# Fitting a nanobody to a response regulator

A tryptophan, the largest of the amino acids, marked the binding site on this response regulator transcription factor from Caldilineaceae. It sat in a helix, with a loop close by. Nothing was tested at the bench: the structures and all changes in binding were computed predictions.

Target sequence: MSPDARSISVMIIAPAGIWRDALVSLVRAQPDLALRSVTDDLTAARSELAQAPVHALIADIGLGEGELAAFAGWLHANAPGVRCVVAVDAQSQQDGFRTMGVHATLLKGCLDEGLLRASVDLAH

Starting nanobody: QVQLVESGGGLVQAEGSLRLSCLVSGDVFDLDLIGWYRQAPGKQREFVAMIPSVGRTVYADSVRGRFTISKDNSKKTLYLQMGSLQPEDTAVYYCRLSLRRDYWGQGTQVTVSS

Co-folded model of the target and the binder:
């Protein structure tokens, strides 16, 4: 039997606030997800990912669209196995991120267990 | 200017119930990304529950199944129905609105006696 790789490691990159705290709470309630880190700083996130990649990350659009575009480019070049999920404010923003190499989007107002698990691609 | 005022706290026996209210005033069209925190004596403030404008409520594991968050947009009021209360639930309860700015109420004391 293969080593147990069923736990999905997750990084959260979002400004401090109630939405981030709710997301942390939801991730921690999932037995097959392992919350590895929480930050609001994309530079800190790059340093962490360079040392120890995660399976998936969730980044809040509130960090800035240009900053997230640059971050997605960095991920493609430096940590291509990491799934990048962007949490967006409106459905109209979802298609724009699809062209930036982002694996999925998550509507911030519709945070739930099923959508979270689908976003991080739990089908291994 | 946005202001949040909590009410409904008090002393209750273990296994009892309380309903907290948070009245939101000011220029707020919809109660989105609003919720409850609590701070027990000597502890850090912790997340309790959040309700978005659409989608599902989110609860901390410690209160899931016992507490119910709800809102009435016409009254600009957030509620927390707390059931099966235990002494560990003793805390000051705060409402929080996290939009472009962070708004906190002044808190309401809940004391659960054994």
């Amino acid at each position: 039997m293969s080593p147990d790789a069923r736990s999905i490691s997750v990084m959260i990159i979002a400004p401090a606030g109630i939405w981030r705290d709710a997301l942390v709470s939801l991730v921690r309630a999932q037995p097959d997800l392992a919350l590895r880190s929480v930050t609001d700083d994309l530079t800190a996130a790059r340093s962490e990912l360079a040392q120890a990649p995660v399976h998936a990350l969730i980044a809040d659009i509130g960090l800035g669209e240009g900053e997230l575009a640059a971050f997605a480019g960095w991920l493609h070049a430096n940590a291509p196995g990491v799934r990048c999920v962007v949490a967006v404010d409106a459905q109209s923003q979802q298609d724009g991120f699809r062209t930036m190499g982002v694996h999925a989007t998550l509507l911030k107002g519709c945070l739930d267990e099923g959508l979270l698990r689908a976003s991080v691609d739990l089908a291994h | 200017q946005v202001q949040l005022v909590e009410s409904g706290g008090g002393l209750v026996q273990a296994e009892g119930s309380l309903r907290l209210s948070c009245l939101v005033s000011g220029d707020v069209f919809d109660l989105d990304l609003i919720g409850w925190y609590r701070q027990a004596p000597g502890k850090q403030r912790e997340f309790v529950a959040m309700i978005p404008s659409v989608g599902r409520t989110v609860y901390a594991d410690s209160v899931r199944g016992r507490f119910t968050i709800s809102k009435d947009n016409s009254k600009k009021t957030l509620y927390l129905q707390m059931g099966s209360l235990q002494p560990e639930d003793t805390a000051v309860y705060y409402c929080r609105l996290s939009l472009r700015r962070d708004y906190w109420g002044q808190g309401t004391q809940v004391t659960v006696s054994s």

Residues are numbered sequentially along each chain, not by an antibody scheme. The target's tryptophan, W19, lay against nanobody residues L33 and M50, in the binding loops CDR1 and CDR2. From the nanobody framework, Y37 and F47 covered target I18 and D21, and D61 reached target A29. Each step mutated the best nanobody so far, called the reference, and was compared with it.

## The helix face around I18 and W19

Step 1, M50R + R56N, scored far below the starting design. In CDR2, M50 had rested against target I18, W19 and A22, and R56 against target D112. The variant could not be placed reliably on the target. Burying a charge among nonpolar helix residues was a plausible cause, although the two mutations were not separated.

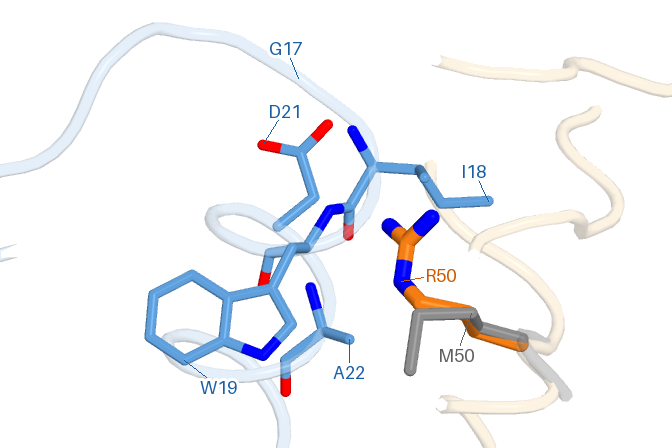
M50R overlaid on the reference pose, with the old side chain gray, the new one orange, and target residues including I18, W19 and A22 blue. The close-ups each come from a single predicted structure, whose polar contacts are dashed; only those that persist from model to model count as bonds in the text.

With M50V + R96L in step 2, predicted affinity was lower. The shorter V50 kept target I18 but no longer reached W19 or A22. In CDR3, L96 met target I18 in place of arginine's contact with G17 and salt bridge to D21. New backbone hydrogen bonds from binder V54 to target G109 and L111 apparently did not offset these and other losses.

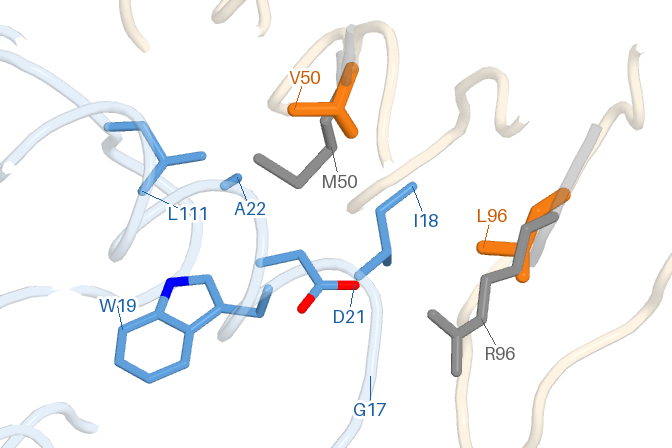
M50V + R96L beside target G17, I18, W19, D21 and A22.

The step 3 variant, L33S + R56N, was predicted to bind far more weakly, and its position on the target was uncertain. Leucine had leaned on target W19, and arginine on target D112. A small, polar serine may have left the tryptophan poorly covered while offering nothing in return.

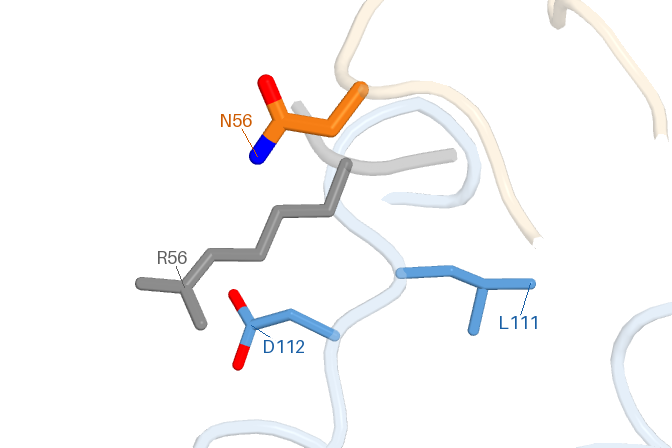
R56N near target L111 and D112.

Step 4 combined I34F + G35S in CDR1 and scored far below the reference. Both original residues had only grazed target I18, so lost contacts did not explain why no dependable complex emerged. Position 34 usually points into a nanobody's core, where extra bulk might disturb the fold.

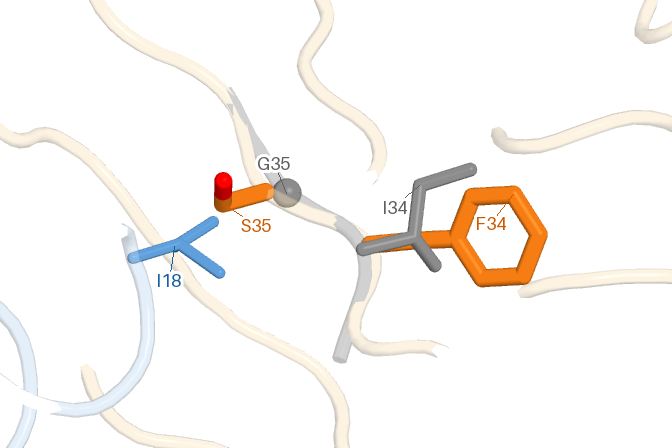
I34F + G35S superimposed on the reference pose beside target I18.

L33F + M50R, in step 5, gave a much lower predicted affinity. It replaced both binder side chains that lay against target W19, one with a rigid ring and the other with a charge, and left no clear binding mode. Suspicion again fell on R50, though F33 could have contributed.

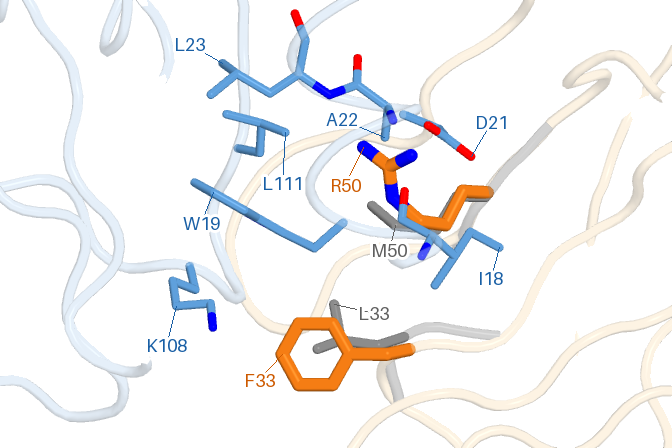
L33F + M50R laid over the reference pose near target I18, W19, A22 and K108.

In step 6, G35E + R96K was predicted to bind much more weakly, with no trustworthy arrangement of the two proteins. Lysine preserved the positive charge that had paired with target D21. Glutamate, however, put an acid where glycine had sat beside the nonpolar target I18, probably the harsher change.

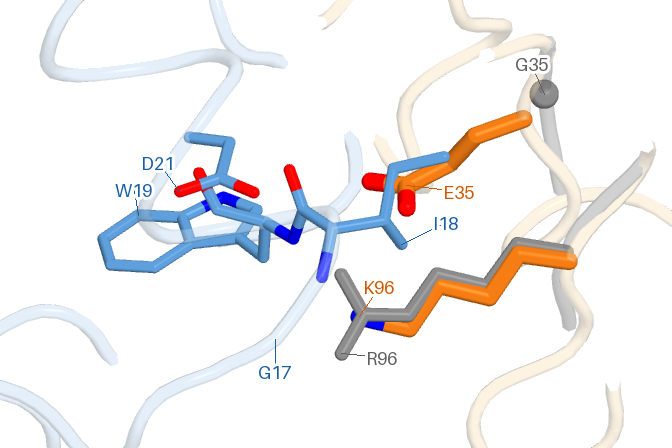
G35E + R96K in the reference pose, with target G17, I18, W19 and D21.

## CDR3 and the backbone of target I18

Step 7, V58S + S98I, scored far below the reference. V58 in CDR2 had contacted target A22, while S98 in CDR3 had touched target I18 and hydrogen-bonded to its backbone. The variant had no reliable placement, perhaps because it made a nonpolar contact polar while exchanging a small hydroxyl side chain for a branched hydrocarbon.

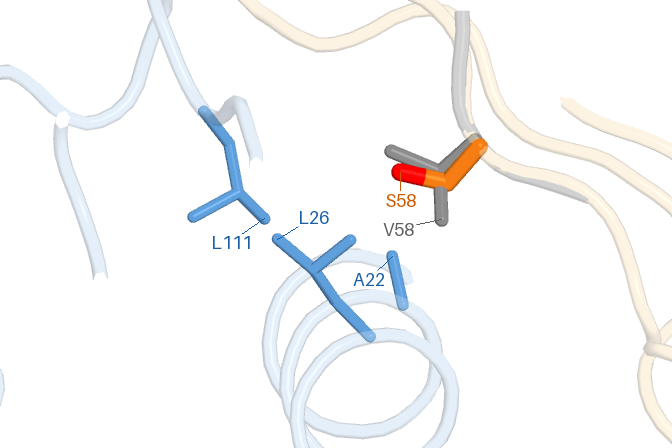
V58S overlaid on the reference pose near target A22, L26 and L111.

Predicted affinity was also far lower for L33I + S98L in step 8. Isoleucine kept the nonpolar character beside target W19 but altered the shape, and leucine added bulk where serine had approached the backbone of target I18. Crowding was possible, but the modelled complex was too uncertain to show it.

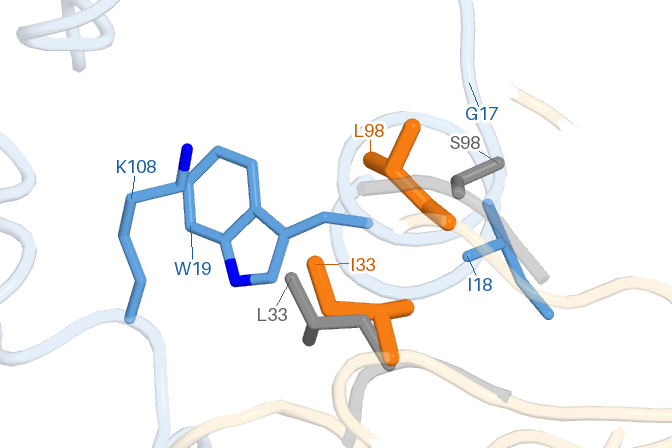
L33I + S98L superimposed on the reference pose by target G17, I18, W19 and K108.

G55D + S98F, in step 9, was predicted to bind far more weakly and yielded no convincing complex. G55 in CDR2 had skimmed target G109 and C110. Aspartate may have strained a turn that suited glycine, or phenylalanine may have been too large for serine's place near target I18.

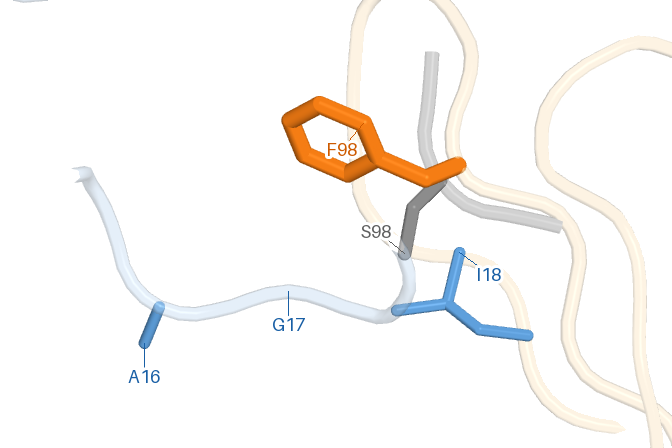
S98F in the reference pose beside target A16, G17 and I18.

## CDR2 between the helix and the loop

Step 10 introduced P52I + Y59W and scored far below the reference. P52 had rested on G109 in the target loop, and Y59 had made only glancing contact with target S25. Both CDR2 positions gained bulk, but without a reliable structure the contacts could not say which mattered.

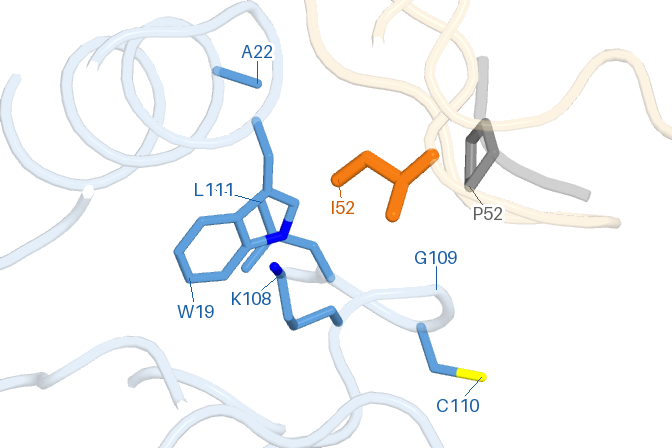
P52I laid over the reference pose among target W19, K108, G109 and L111.

Step 11 introduced P52F + R96N and scored above the reference. Where proline had met only target G109, phenylalanine reached W19, K108, G109 and L111, spanning helix and loop. Binder R56 also gained contact with target C110. N96 gave up the salt bridge to target D21 and merely brushed I18. The ring's broad packing was the likeliest source of the gain, although neither mutation was tried alone. This variant became the reference.

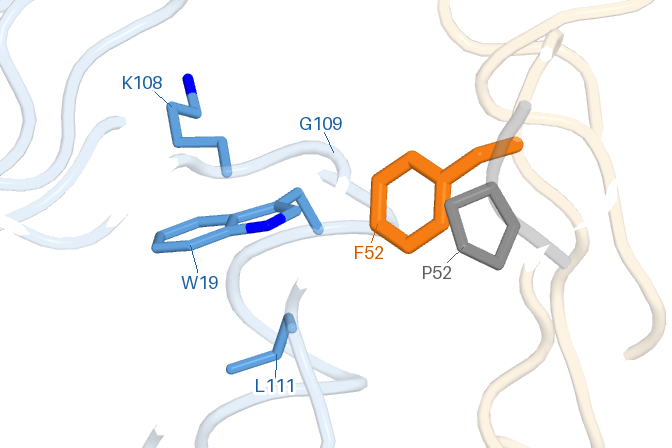
P52F with target W19, K108, G109 and L111.

For F52N + S98L in step 12, predicted affinity was far lower than for the new reference, and the binding mode was unresolved. A small amide could hardly replace the ring between target W19 and the loop, and leucine lacked the hydroxyl that serine had offered the backbone of target I18.

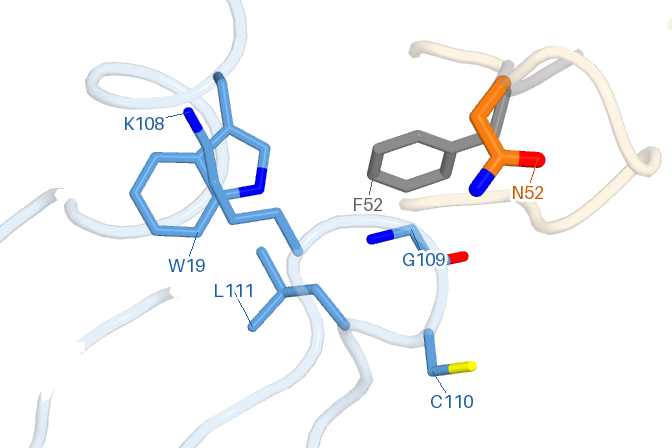
F52N overlaid on the reference pose near target W19, K108, G109 and L111.

Step 13, M50R + F52P, was predicted to bind much more weakly, with no dependable placement. Restoring proline removed the ring that spanned helix and loop, while arginine replaced methionine against target I18 and A22. Either could have been costly, and together they probably stripped much of the nonpolar center.

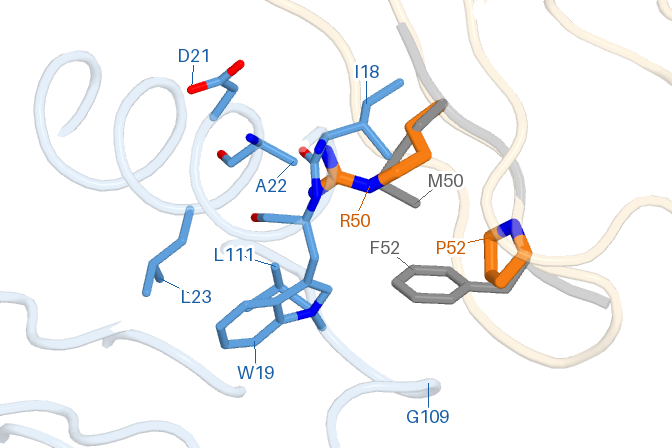
M50R + F52P in the reference pose, with target I18, W19, A22, G109 and L111.

## The surroundings of target W19 and K108

L33E + F52D scored far below the reference in step 14. E33 still lay against target W19. D52 kept target G109 and hydrogen-bonded to the backbone of L111, but lost the ring's packing with W19, K108 and L111. Binder S53 and R56 gained hydrogen bonds to the target loop backbone, while S98 lost its bond to target I18. The added polar contacts seemed a poor trade for placing two acids on a largely nonpolar patch.

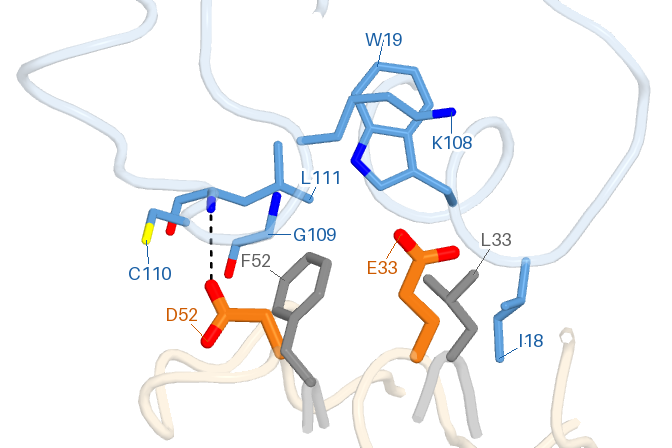
L33E + F52D beside target W19, K108, G109, C110 and L111.

In step 15, G35R + F52W had a much lower predicted affinity and could not be positioned with confidence. Tryptophan kept an aromatic ring but may have outgrown the space between target W19 and the loop. Arginine in place of glycine beside target I18 was at least as suspect, so the fit of W52 itself stayed unknown.

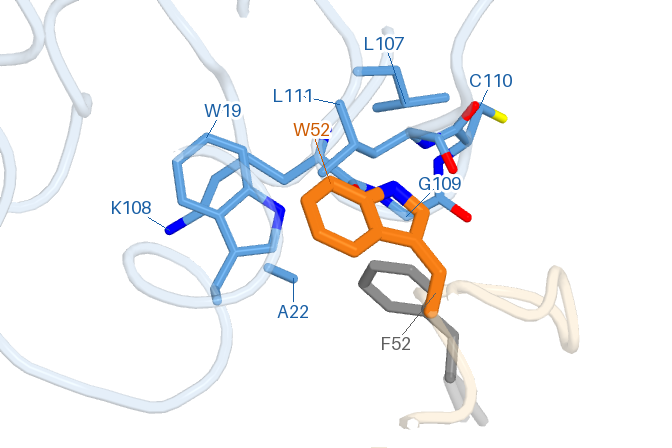
F52W superimposed on the reference pose among target W19, K108, G109 and L111.

The G35E + S98D variant of step 16 was predicted to bind far more weakly. Two small, neutral residues next to target I18 became acids, and no credible complex resulted. Carboxylates are costly to remove from water, and an isoleucine side chain would offer them no compensation.

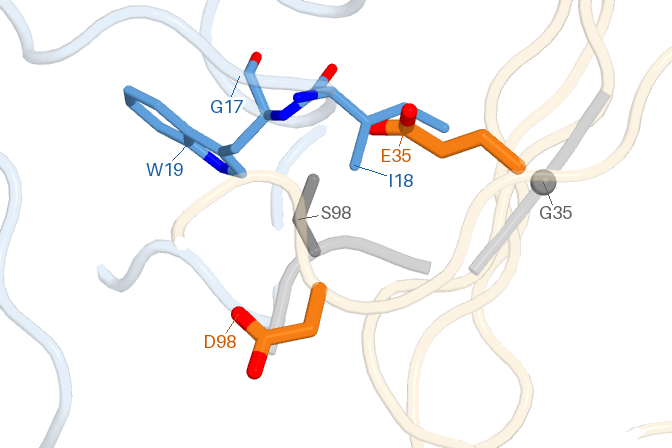
G35E + S98D laid over the reference pose near target G17, I18 and W19.

The L33R + R56N variant of step 17 was predicted to bind more tightly. R33 left target W19 to form a salt bridge with D89 and lie along K108, despite the nearby like charge. N56 exchanged arginine's contact with target C110 and salt bridge to D112 for a hydrogen bond to the L111 backbone. Binder M50 regained target W19, and S98 lost its bond to target I18. With F52 covering the tryptophan, position 33 may have been free to take a polar partner. The credit could not be divided, but R56N, also present in steps 1 and 3, was at least tolerated here. Both mutations joined the reference.

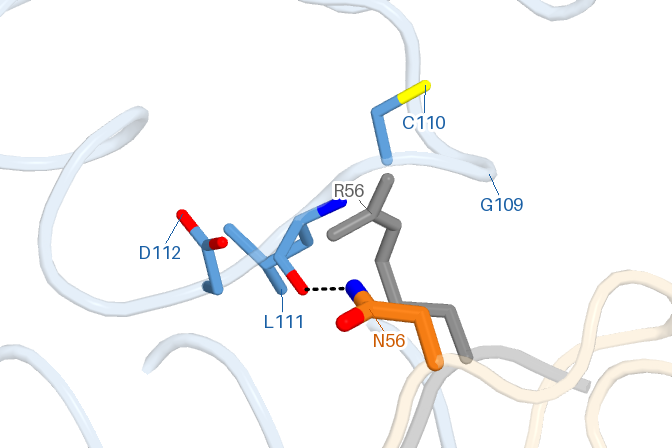
R56N with target G109, C110, L111 and D112.

Predicted affinity was lower with R33G + F52Y in step 18. Glycine gave up the salt bridge to target D89 and the contact with K108, leaving only a faint touch on I18. Y52 kept target W19, K108 and G109 but lost L111. New contacts from binder N56 to target C110 and binder V58 to target L111 apparently did not compensate.

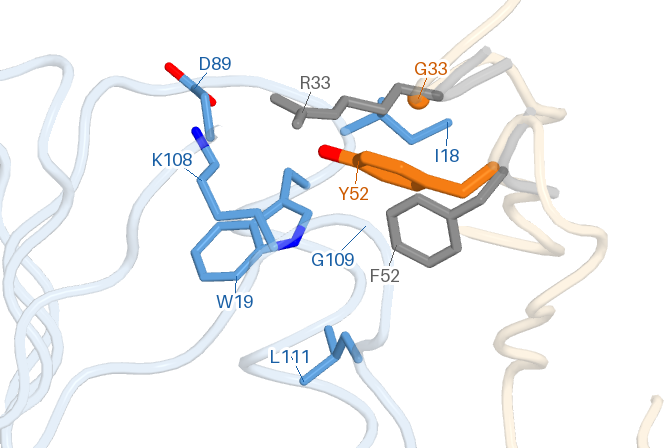
R33G + F52Y near target W19, D89, K108, G109 and L111.

Step 19, F52Y + Y59F, scored below the reference. Y52 retained all of phenylalanine's partners and added hydrogen bonds to target W19 and the K108 backbone, while F59, like tyrosine before it, scarcely reached target S25. The contacts did not explain the decline. Burying the new hydroxyl may have cost more than its bonds returned, or Y59 may have helped support the nanobody itself.

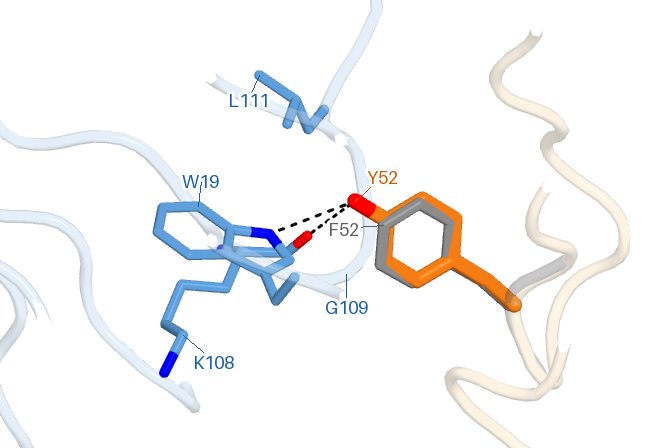
F52Y beside target W19, K108, G109 and L111.

## The interface as a whole

The best design came from step 17 and carried L33R + P52F + R56N + R96N. It scored far above the starting nanobody, and its interface was predicted with confidence.

Final nanobody: QVQLVESGGGLVQAEGSLRLSCLVSGDVFDLDRIGWYRQAPGKQREFVAMIFSVGNTVYADSVRGRFTISKDNSKKTLYLQMGSLQPEDTAVYYCNLSLRRDYWGQGTQVTVSS

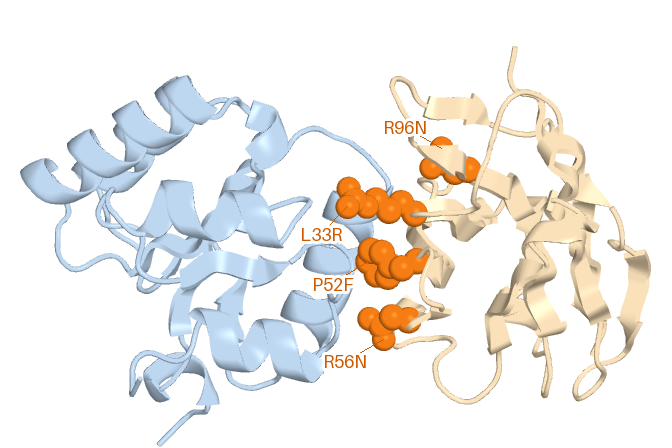
The final complex, with the target pale blue, the binder pale orange, and side chains that differ from the start as orange spheres.

The predictions favored a nonpolar center with polar contacts at its rim. At the center, binder M50 covered target I18, W19 and A22, and binder F52 linked W19 to the target loop from K108 to L111. Binder V58 lay against target A22 and L26. Framework residues Y37, F47 and D61 lined the helix, with Y37 hydrogen-bonding to target D21, but were never varied. At the rim, the favored pair was a long, positive side chain at binder position 33, reaching target D89, and an amide at 56, bonding to the backbone of target L111. The salt bridge from binder position 96 was dispensable.

The predictions disfavored variants with arginine or valine at 50, a side chain at 35, or anything larger than serine at 98, and no variant that replaced F52 improved on its reference. Because mutations always came in pairs, these preferences remained inferences. Together they pointed to keeping charge away from target I18, keeping target W19 covered, and not trading close nonpolar packing for extra hydrogen bonds.